# Side-chain requirements of a nanobody designed against a cytidyltransferase-like domain-containing protein

The target was a cytidyltransferase-like domain-containing protein, or possibly one domain of it, with the sequence: MMNPLERLNALPEEITRTFHSDFLFLIGPDNIQHFPVRHWTHEQKLQELTKRFDHSLMVTTWQEHEVIYSPELPVFALIPKNINKK

The starting binder was a 120-residue nanobody: QVKLQQSGGGLVQPGGSLRLSCAASESISGRTARGWYRQAPGNQRELVATITSGGFITYADSVKGRFTISRDNAKNTVYLQMNNLEPGDTAVYYCNLEVYYNVFSSDDYWGQGTQVTVSS

In silico complex, binder last:
Amino acid sequence: MMNPLERLNALPEEITRTFHSDFLFLIGPDNIQHFPVRHWTHEQKLQELTKRFDHSLMVTTWQEHEVIYSPELPVFALIPKNINKK
Amino acid sequence: QVKLQQSGGGLVQPGGSLRLSCAASESISGRTARGWYRQAPGNQRELVATITSGGFITYADSVKGRFTISRDNAKNTVYLQMNNLEPGDTAVYYCNLEVYYNVFSSDDYWGQGTQVTVSS
Repeated sequence: MMNPLERLNALPEEITRTFHSDFLFLIGPDNIQHFPVRHWTHEQKLQELTKRFDHSLMVTTWQEHEVIYSPELPVFALIPKNINKK
Repeated sequence: QVKLQQSGGGLVQPGGSLRLSCAASESISGRTARGWYRQAPGNQRELVATITSGGFITYADSVKGRFTISRDNAKNTVYLQMNNLEPGDTAVYYCNLEVYYNVFSSDDYWGQGTQVTVSS
């Protein structure tokens, strides 16, 4: 059973500093990847995660960032908060 | 290797219906997503509908309530039932198969494209 908040709290600051709203992050136990989503709506992000996870999605937050996960998967997603609020 | 064969496009009047089919050349096990994308001239290819191997379905907002995606696993085929068609649905429709090795990586397969034209 995976707890994304515990995993995020254990990440080095040098990694968490890279969280930027232009990207969606996929965070596994041994791997972190990101892809550009600057022009995506929130709906499009959820559609992509639905395809990749193939499980029911749960939502939580970490330091104001949206976190999307399934308890049955070792990988979760982080959708960073927009740093530059307009 | 895996081939996707599309059928079912054509010319239809507004308000009409079409059913698109996409047959895969072999059974695909594991985590997959199958679906339909469309591209009108001058536009980027856009998602229309997807269905995952676990049965999770998504639709573009513009087609919700009018289009229905379904599958027949025995025939390795997915279908797109398109009802109440509008001129804005005119596009080349492509079926897609994504085969996921893990959440991070997948291979993509695309059908040849089927023209759907809704006459005004």

The site centred on a helical stretch of the target from Glu43 to Phe53 and the following loop, Asp54 to Ser56. Target Leu26, Phe53 and Val75 offered a hydrophobic patch, bordered by Asn31 and Gln33. Numbering runs sequentially along each chain and follows no antibody scheme. All structures and outcomes were computed rather than measured, and real binding may differ.

In the starting model, target Lys51 was surrounded by binder Ala33, Thr50 and Tyr100, with a hydrogen bond to Tyr37 and a salt bridge to Glu98 of the binder. In CDR2, Thr52, Ser53 and the Gly54 backbone hydrogen-bonded to target Asp54, while Val103 and Phe104 of CDR3 covered the hydrophobic patch. Each trial mutated the current lead, the best binder design up to that point.

## 1. Thr58Ile/Tyr100Arg

Thr58Ile/Tyr100Arg was strongly favored by the calculation over the starting design and became the current lead. In CDR2, Thr58 had rested against target Gln47 and Thr50, whereas Ile58 lay against target Gln47 and Lys51, whose methylene groups plausibly suited a nonpolar neighbour. In CDR3, Arg100 gave up the tyrosine's contact with target Lys51 but stayed against target Arg52 despite their like charges. The contacts did not readily explain so large a gain, and neither mutation could be credited alone.

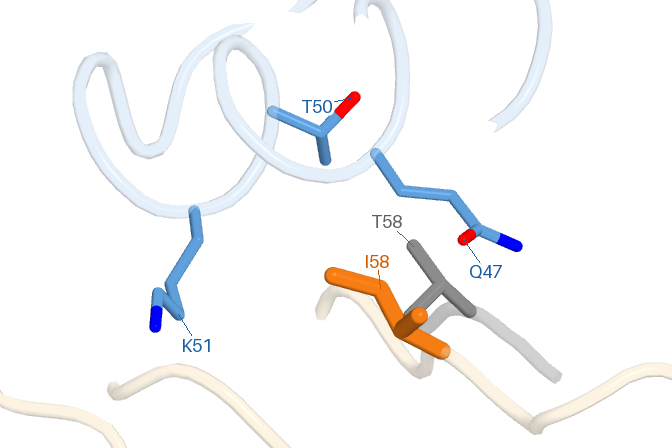
Thr58Ile beside target Gln47, Thr50 and Lys51, with the old side chain gray, the new one orange and target residues blue. In every panel, a dashed line is a polar contact in that particular model; some don't hold up in repeat predictions, and the text doesn't count them.

## 2. Gly54Ala/Val103Thr/Phe104His

Predicted binding was greatly reduced by Gly54Ala/Val103Thr/Phe104His, and the variant could not be placed reliably on the target. Binder Val103 and Phe104 had both touched target Leu26 and Val75, so making them more polar probably suited that patch poorly. Alanine may also have disturbed the CDR2 backbone that bonded to target Asp54.

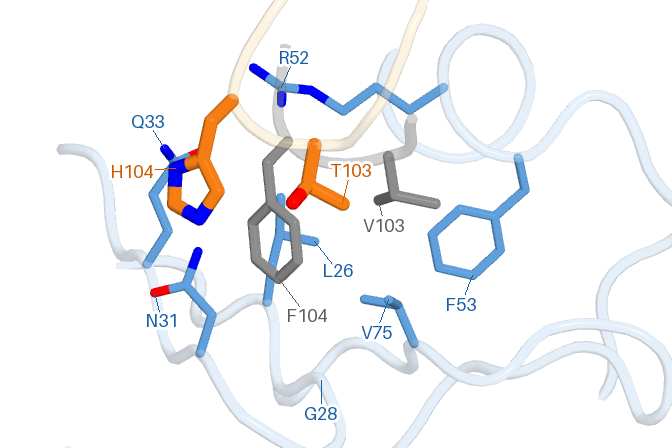
Phe104His and Val103Thr, overlaid on the earlier pose, near target Leu26, Phe53 and Val75.

## 3. Ile58Arg/Arg100Ser

Ile58Arg/Arg100Ser came out far behind in the prediction, with no dependable binding mode. Arginine at binder position 58 would have brought a positive charge close to target Lys51, and serine at 100 was perhaps too short to reach target Arg52.

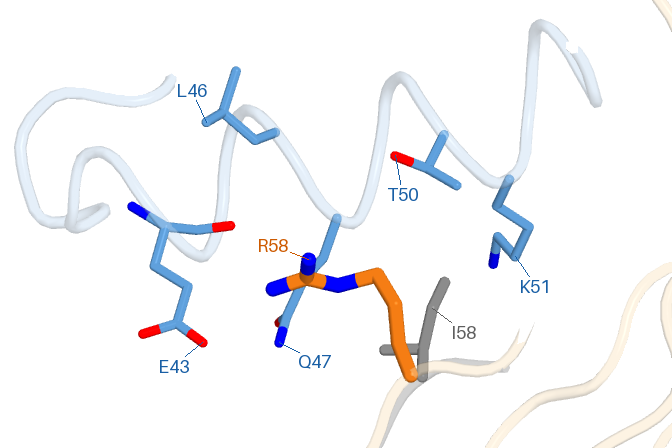
Ile58Arg, overlaid on the earlier pose, near target Gln47, Thr50 and Lys51.

## 4. Arg31Pro/Gly54Val/Gly55Leu

The calculation strongly disfavored Arg31Pro/Gly54Val/Gly55Leu and left its placement uncertain. In CDR1, Arg31 had donated a hydrogen bond to the backbone of target Arg52, which proline cannot do. Both CDR2 glycines lay by target Asp54, where bulky replacements may have crowded the interface or strained the binder's loop.

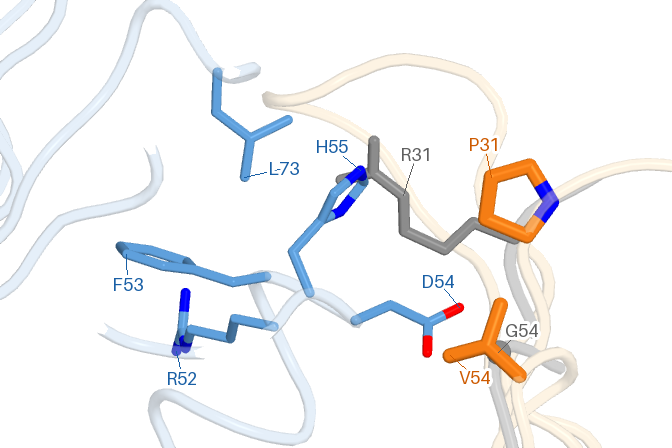
Arg31Pro and Gly54Val, superposed on the earlier pose, beside target Arg52, Phe53 and Asp54.

## 5. Ala33Val/Gly54Trp/Phe104Pro

Ala33Val/Gly54Trp/Phe104Pro was computed to be highly unfavorable, and no trustworthy complex emerged. The mutations enlarged two small binder residues adjoining target Lys51 and Asp54 and removed the aromatic ring from the hydrophobic patch. Any of the three could have been responsible.

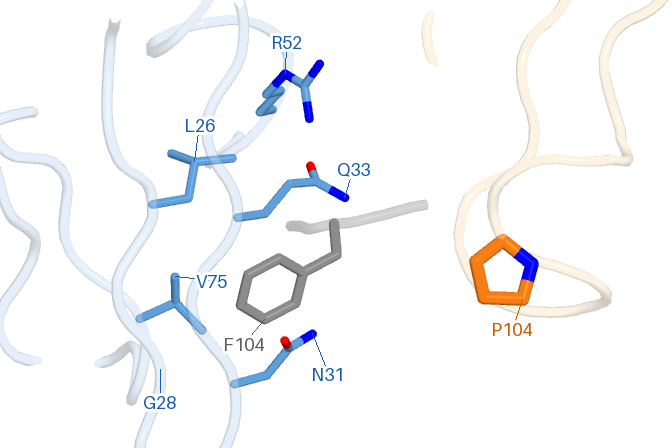
Phe104Pro, superposed on the earlier pose, near target Leu26, Asn31, Gln33 and Val75.

## 6. Thr52Gln/Phe104Leu

With Thr52Gln/Phe104Leu, predicted binding was sharply reduced and the binder's orientation became unclear. Binder Thr52 had touched target Lys51 while hydrogen-bonding to target Asp54, a spacing that the longer glutamine may not have matched. Leucine kept position 104 hydrophobic but lacked the broad, flat face of phenylalanine.

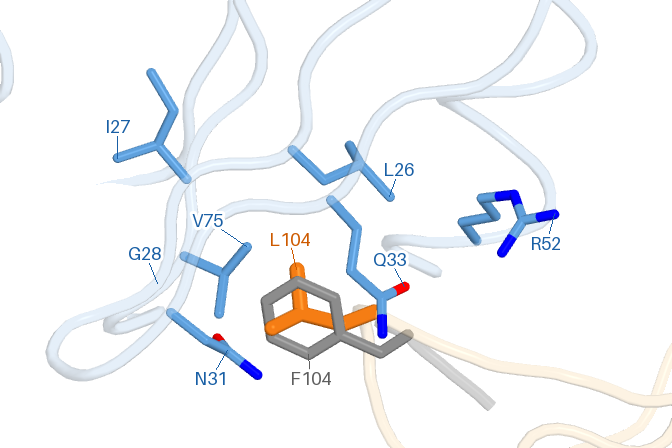
Phe104Leu among target Leu26, Asn31, Gln33 and Val75.

## 7. Phe56Tyr/Arg100Asn

Phe56Tyr/Arg100Asn was heavily disfavored by the calculation. Binder Phe56 had lain across target Thr50, Asp54, His55 and Ser56, where an added hydroxyl may have fitted poorly, and asparagine may have lost the arginine's reach to target Arg52. Without a reliable model of the variant, both explanations remained tentative.

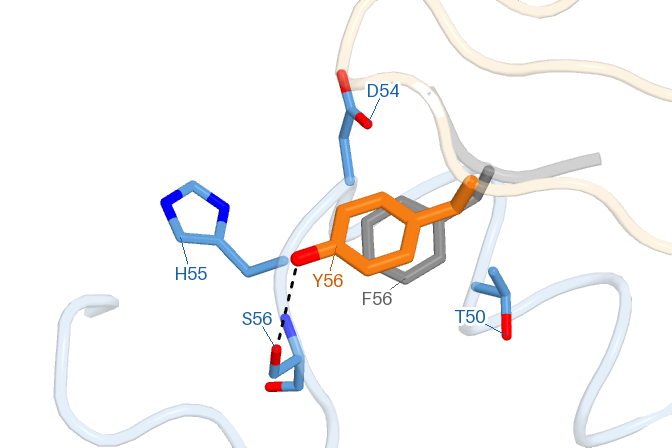
Phe56Tyr beside target Thr50, Asp54, His55 and Ser56.

## 8. Arg31Glu/Ser53Glu/Gly54Leu

Arg31Glu/Ser53Glu/Gly54Leu fell far behind the current lead in the prediction and found no well-defined position. All three original binder residues had contacted target Asp54. Placing two carboxylates around that acidic residue probably caused repulsion, and leucine added bulk where glycine had made a backbone hydrogen bond.

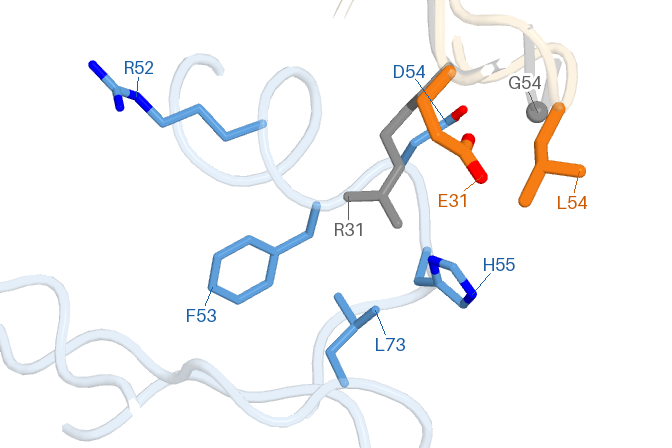
Arg31Glu and Gly54Leu, overlaid on the earlier pose, near target Arg52, Asp54 and His55.

## 9. Arg34Met/Ile58Thr/Arg100Tyr

Predicted binding was much reduced by Arg34Met/Ile58Thr/Arg100Tyr. The two reversions restored the starting contacts, Thr58 with target Gln47 and Thr50, and Tyr100 with target Lys51 and Arg52. Binder residue 34 made no persistent target contact in either form. The result therefore supported the Ile58/Arg100 pair, although an indirect effect of methionine could not be excluded.

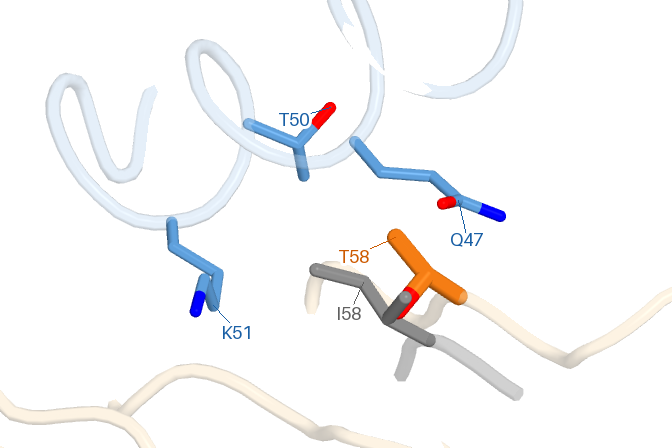
Ile58Thr beside target Gln47, Thr50 and Lys51.

## 10. Thr52Ala/Arg100Lys

Thr52Ala/Arg100Lys was computed to be very unfavorable, and its docking was uncertain. Alanine removed the hydroxyl bonded to target Asp54, along with some of the bulk against target Lys51. Lysine preserved the charge at binder position 100, but that was not enough to sustain this combination.

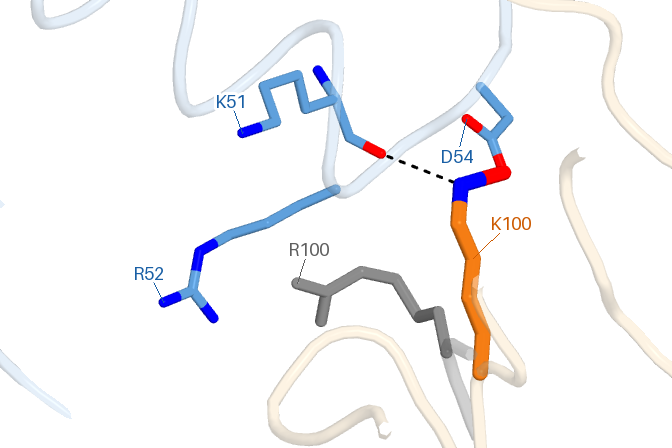
Arg100Lys near target Lys51, Arg52 and Asp54.

## 11. Ser53Leu/Phe104Trp

Ser53Leu/Phe104Trp came out behind in the prediction, and the binder shifted on the target. Trp104 kept the phenylalanine's partners and also reached target Ile27 and Gly28. Leu53 lay against target Lys51 and Arg52, while binder residues 52 to 54 now hydrogen-bonded to target Glu48 instead of Asp54. Binder Tyr37 also lost its bond to target Lys51. The wider aromatic contact apparently did not compensate for this rearrangement.

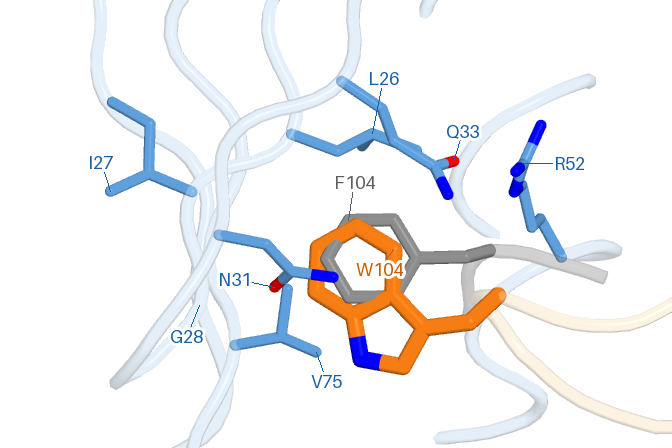
Phe104Trp among target Leu26, Ile27, Gly28, Asn31, Gln33 and Val75.

## 12. Phe56Tyr/Val103Leu/Phe104Ile

The calculation strongly disfavored Phe56Tyr/Val103Leu/Phe104Ile and gave no convincing complex. Both CDR3 residues that had covered target Leu26 and Val75 remained hydrophobic, suggesting that shape mattered there too. However, binder Tyr56, shared with trial 7, could also have caused the loss.

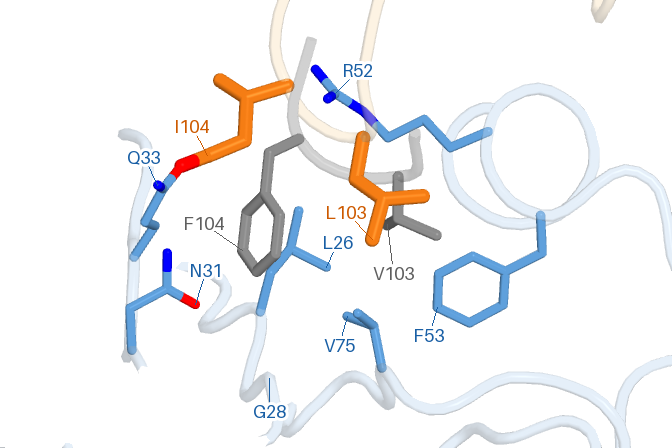
Phe104Ile and Val103Leu near target Leu26, Phe53 and Val75.

## 13. Arg31Leu/Thr50Ser

Arg31Leu/Thr50Ser greatly reduced predicted binding and left the pose unresolved. Binder Thr50 had only grazed target Lys51, whereas Arg31 had bonded to the backbone of target Arg52 and lain against target Asp54. Loss of the arginine seemed the likelier cause, consistent with trials 4 and 8, although it was never replaced alone.

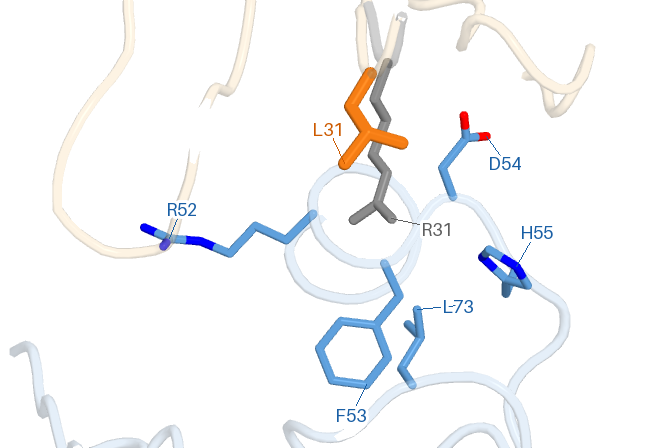
Arg31Leu, superposed on the earlier pose, beside target Arg52, Phe53 and Asp54.

## 14. Ser53Tyr/Glu98Asp/Val103Met

In the prediction, Ser53Tyr/Glu98Asp/Val103Met came out far behind and could not be positioned with confidence. Shortening binder Glu98 may have stretched its salt bridge to target Lys51. Tyrosine also replaced a small hydrogen-bonding partner of target Asp54, and flexible methionine replaced compact valine at the hydrophobic patch.

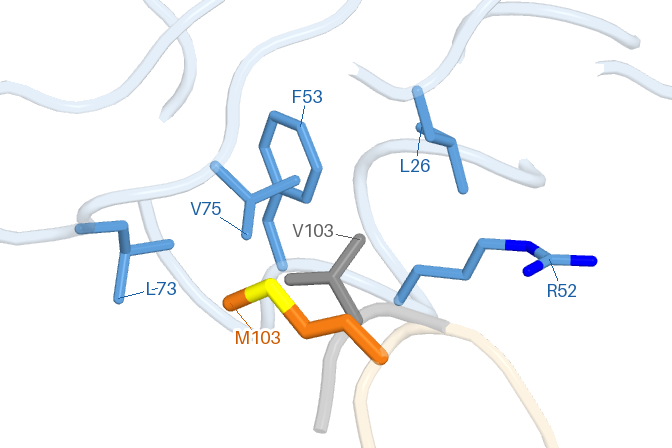
Val103Met near target Leu26, Arg52, Phe53 and Val75.

## 15. Thr52Ile/Phe56Arg/Val103Ile

Thr52Ile/Phe56Arg/Val103Ile was computed to be favorable, and all three mutations were carried forward. Ile52 lost the threonine's hydrogen bond but lay against target Lys51 and Asp54, while Arg56 exchanged aromatic packing for a salt bridge to that aspartate. Ile103 retained its backbone bond to target Arg52 and its contacts with target Phe53 and Val75, but now leaned on target Arg52 instead of Leu26.

Elsewhere in the binder, Arg31 gained a bond to the backbone of target Lys51, Leu47 met target Gln47, and the Asp61 backbone bonded to target Glu43. Binder Ser53, Gly54 and Tyr59 lost their hydrogen bonds to the target. Charge pairing and packing plausibly outweighed those losses.

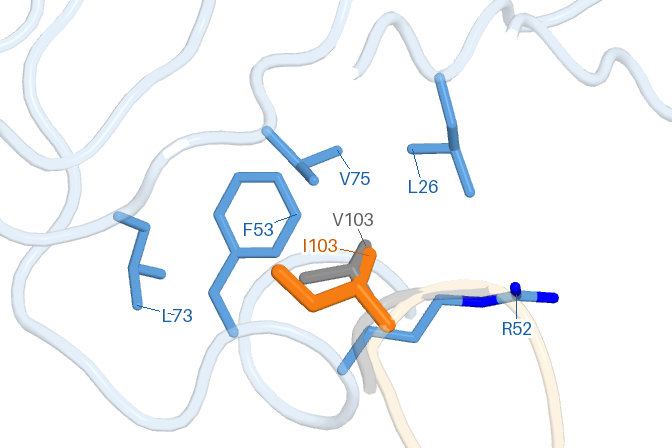
Val103Ile near target Leu26, Arg52, Phe53 and Val75.

## 16. Tyr59Arg/Asn102Ser

Predicted binding was improved by Tyr59Arg/Asn102Ser, and this variant became the current lead. Residue 59 in CDR2 only brushed target Glu43 and Gln47 before and after, and residue 102 in CDR3 had no lasting target contact. Binder Arg56 gained a contact with target His55, but the contacts otherwise left the improvement unexplained.

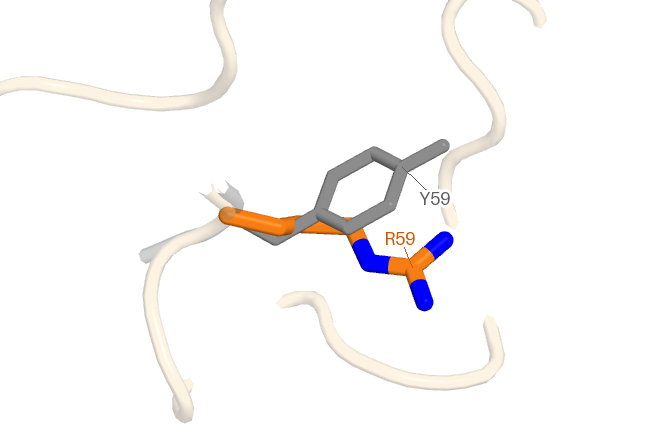
Tyr59Arg, with no target residue close enough to be drawn.

## 17. Ile52Thr/Ile103Val

The double reversion Ile52Thr/Ile103Val was disfavored by the calculation. Thr52 recovered its hydrogen bond to target Asp54, and Val103 its contact with target Leu26. However, binder Arg31 lost its salt bridge and packing with target Asp54, as well as its bond to the backbone of target Lys51. One or both isoleucines thus appeared useful, perhaps partly by helping to position Arg31.

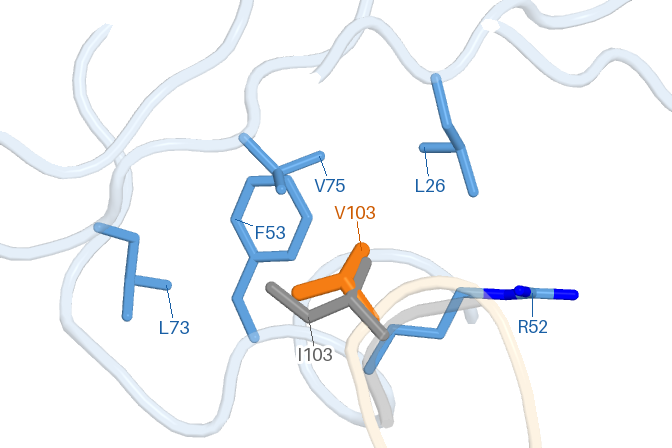
Ile103Val beside target Leu26, Arg52, Phe53 and Val75.

## 18. Ile52Val/Phe104Leu

Ile52Val/Phe104Leu came out far behind in the prediction. Valine, one carbon smaller than isoleucine, scarcely reached target Lys51 and Asp54. Leu104 still touched target Leu26, Gln33 and Val75 but no longer Asn31, and binder Arg56 lost contact with target His55. The smaller side chains probably left the interface underfilled, though their effects could not be separated.

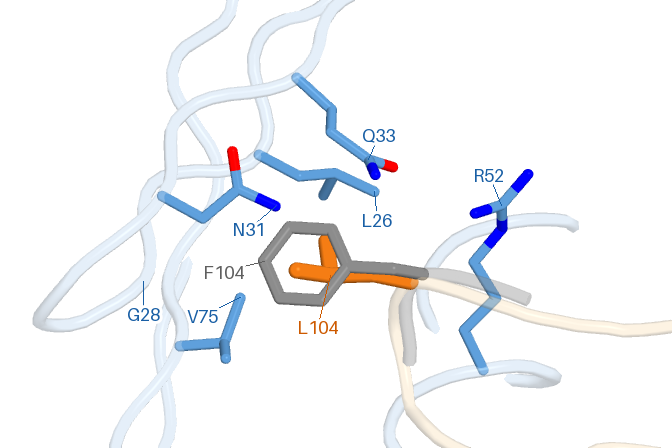
Phe104Leu beside target Leu26, Asn31, Gln33 and Val75.

## 19. Arg56Asp/Ile103Leu

Arg56Asp/Ile103Leu was computed to be highly unfavorable, with no reliable bound arrangement. Aspartate replaced a salt-bridge partner of target Asp54 with a like charge, making repulsion a likely cause. Leucine also moved the branch point of the side chain that had fitted against target Arg52, Phe53 and Val75.

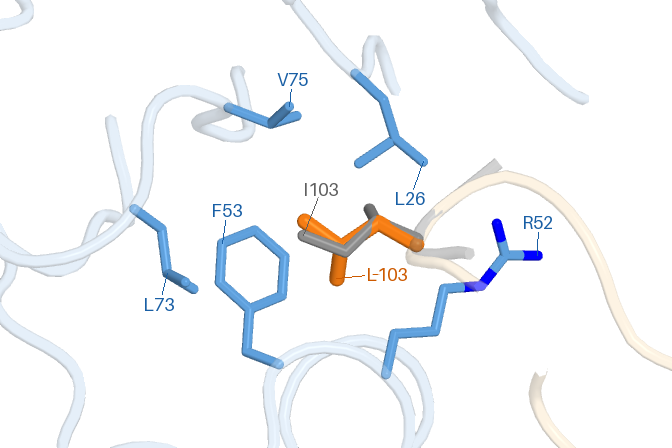
Ile103Leu beside target Arg52, Phe53 and Val75.

## The resulting design and the target's preferences

The best design overall came from trial 16 and carried Thr52Ile/Phe56Arg/Thr58Ile/Tyr59Arg/Tyr100Arg/Asn102Ser/Val103Ile. It came out far ahead of the starting nanobody in the prediction, with a confidently modelled interface.

Its sequence was: QVKLQQSGGGLVQPGGSLRLSCAASESISGRTARGWYRQAPGNQRELVATIISGGRIIRADSVKGRFTISRDNAKNTVYLQMNNLEPGDTAVYYCNLEVRYSIFSSDDYWGQGTQVTVSS

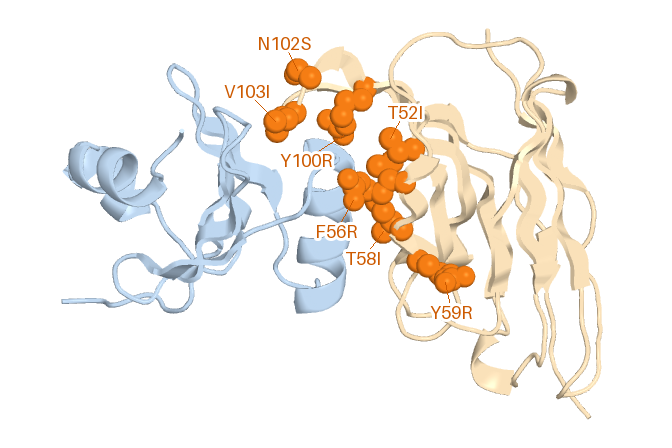
The whole final complex, with the target pale blue, the binder pale orange and side chains that differ from the start as orange spheres.

The predictions favored a binder that engaged three features of the target, although individual preferences were inferred from combined mutations. At the helix, target Lys51 was best served by a salt bridge from binder Glu98, a hydrogen bond from Tyr37 and nonpolar packing from Ala33, Ile52 and Ile58. Binder Arg100 was favored together with Ile58, despite lying beside target Arg52. At the loop, target Asp54 was best matched by positive charge, supplied by binder Arg31 and Arg56. At the hydrophobic patch, the preference was for a beta-branched nonpolar residue at binder position 103, isoleucine in the best design, with its backbone bonded to target Arg52, and for phenylalanine at 104.

The predictions disfavored combinations that placed acidic residues near target Asp54, removed binder Arg31, enlarged binder Ser53 or Gly54, or shortened binder residues 52 or 98. Every variant that replaced Phe104, or put leucine, methionine or threonine at 103, also fell behind, suggesting that the patch called for a particular shape as well as hydrophobicity.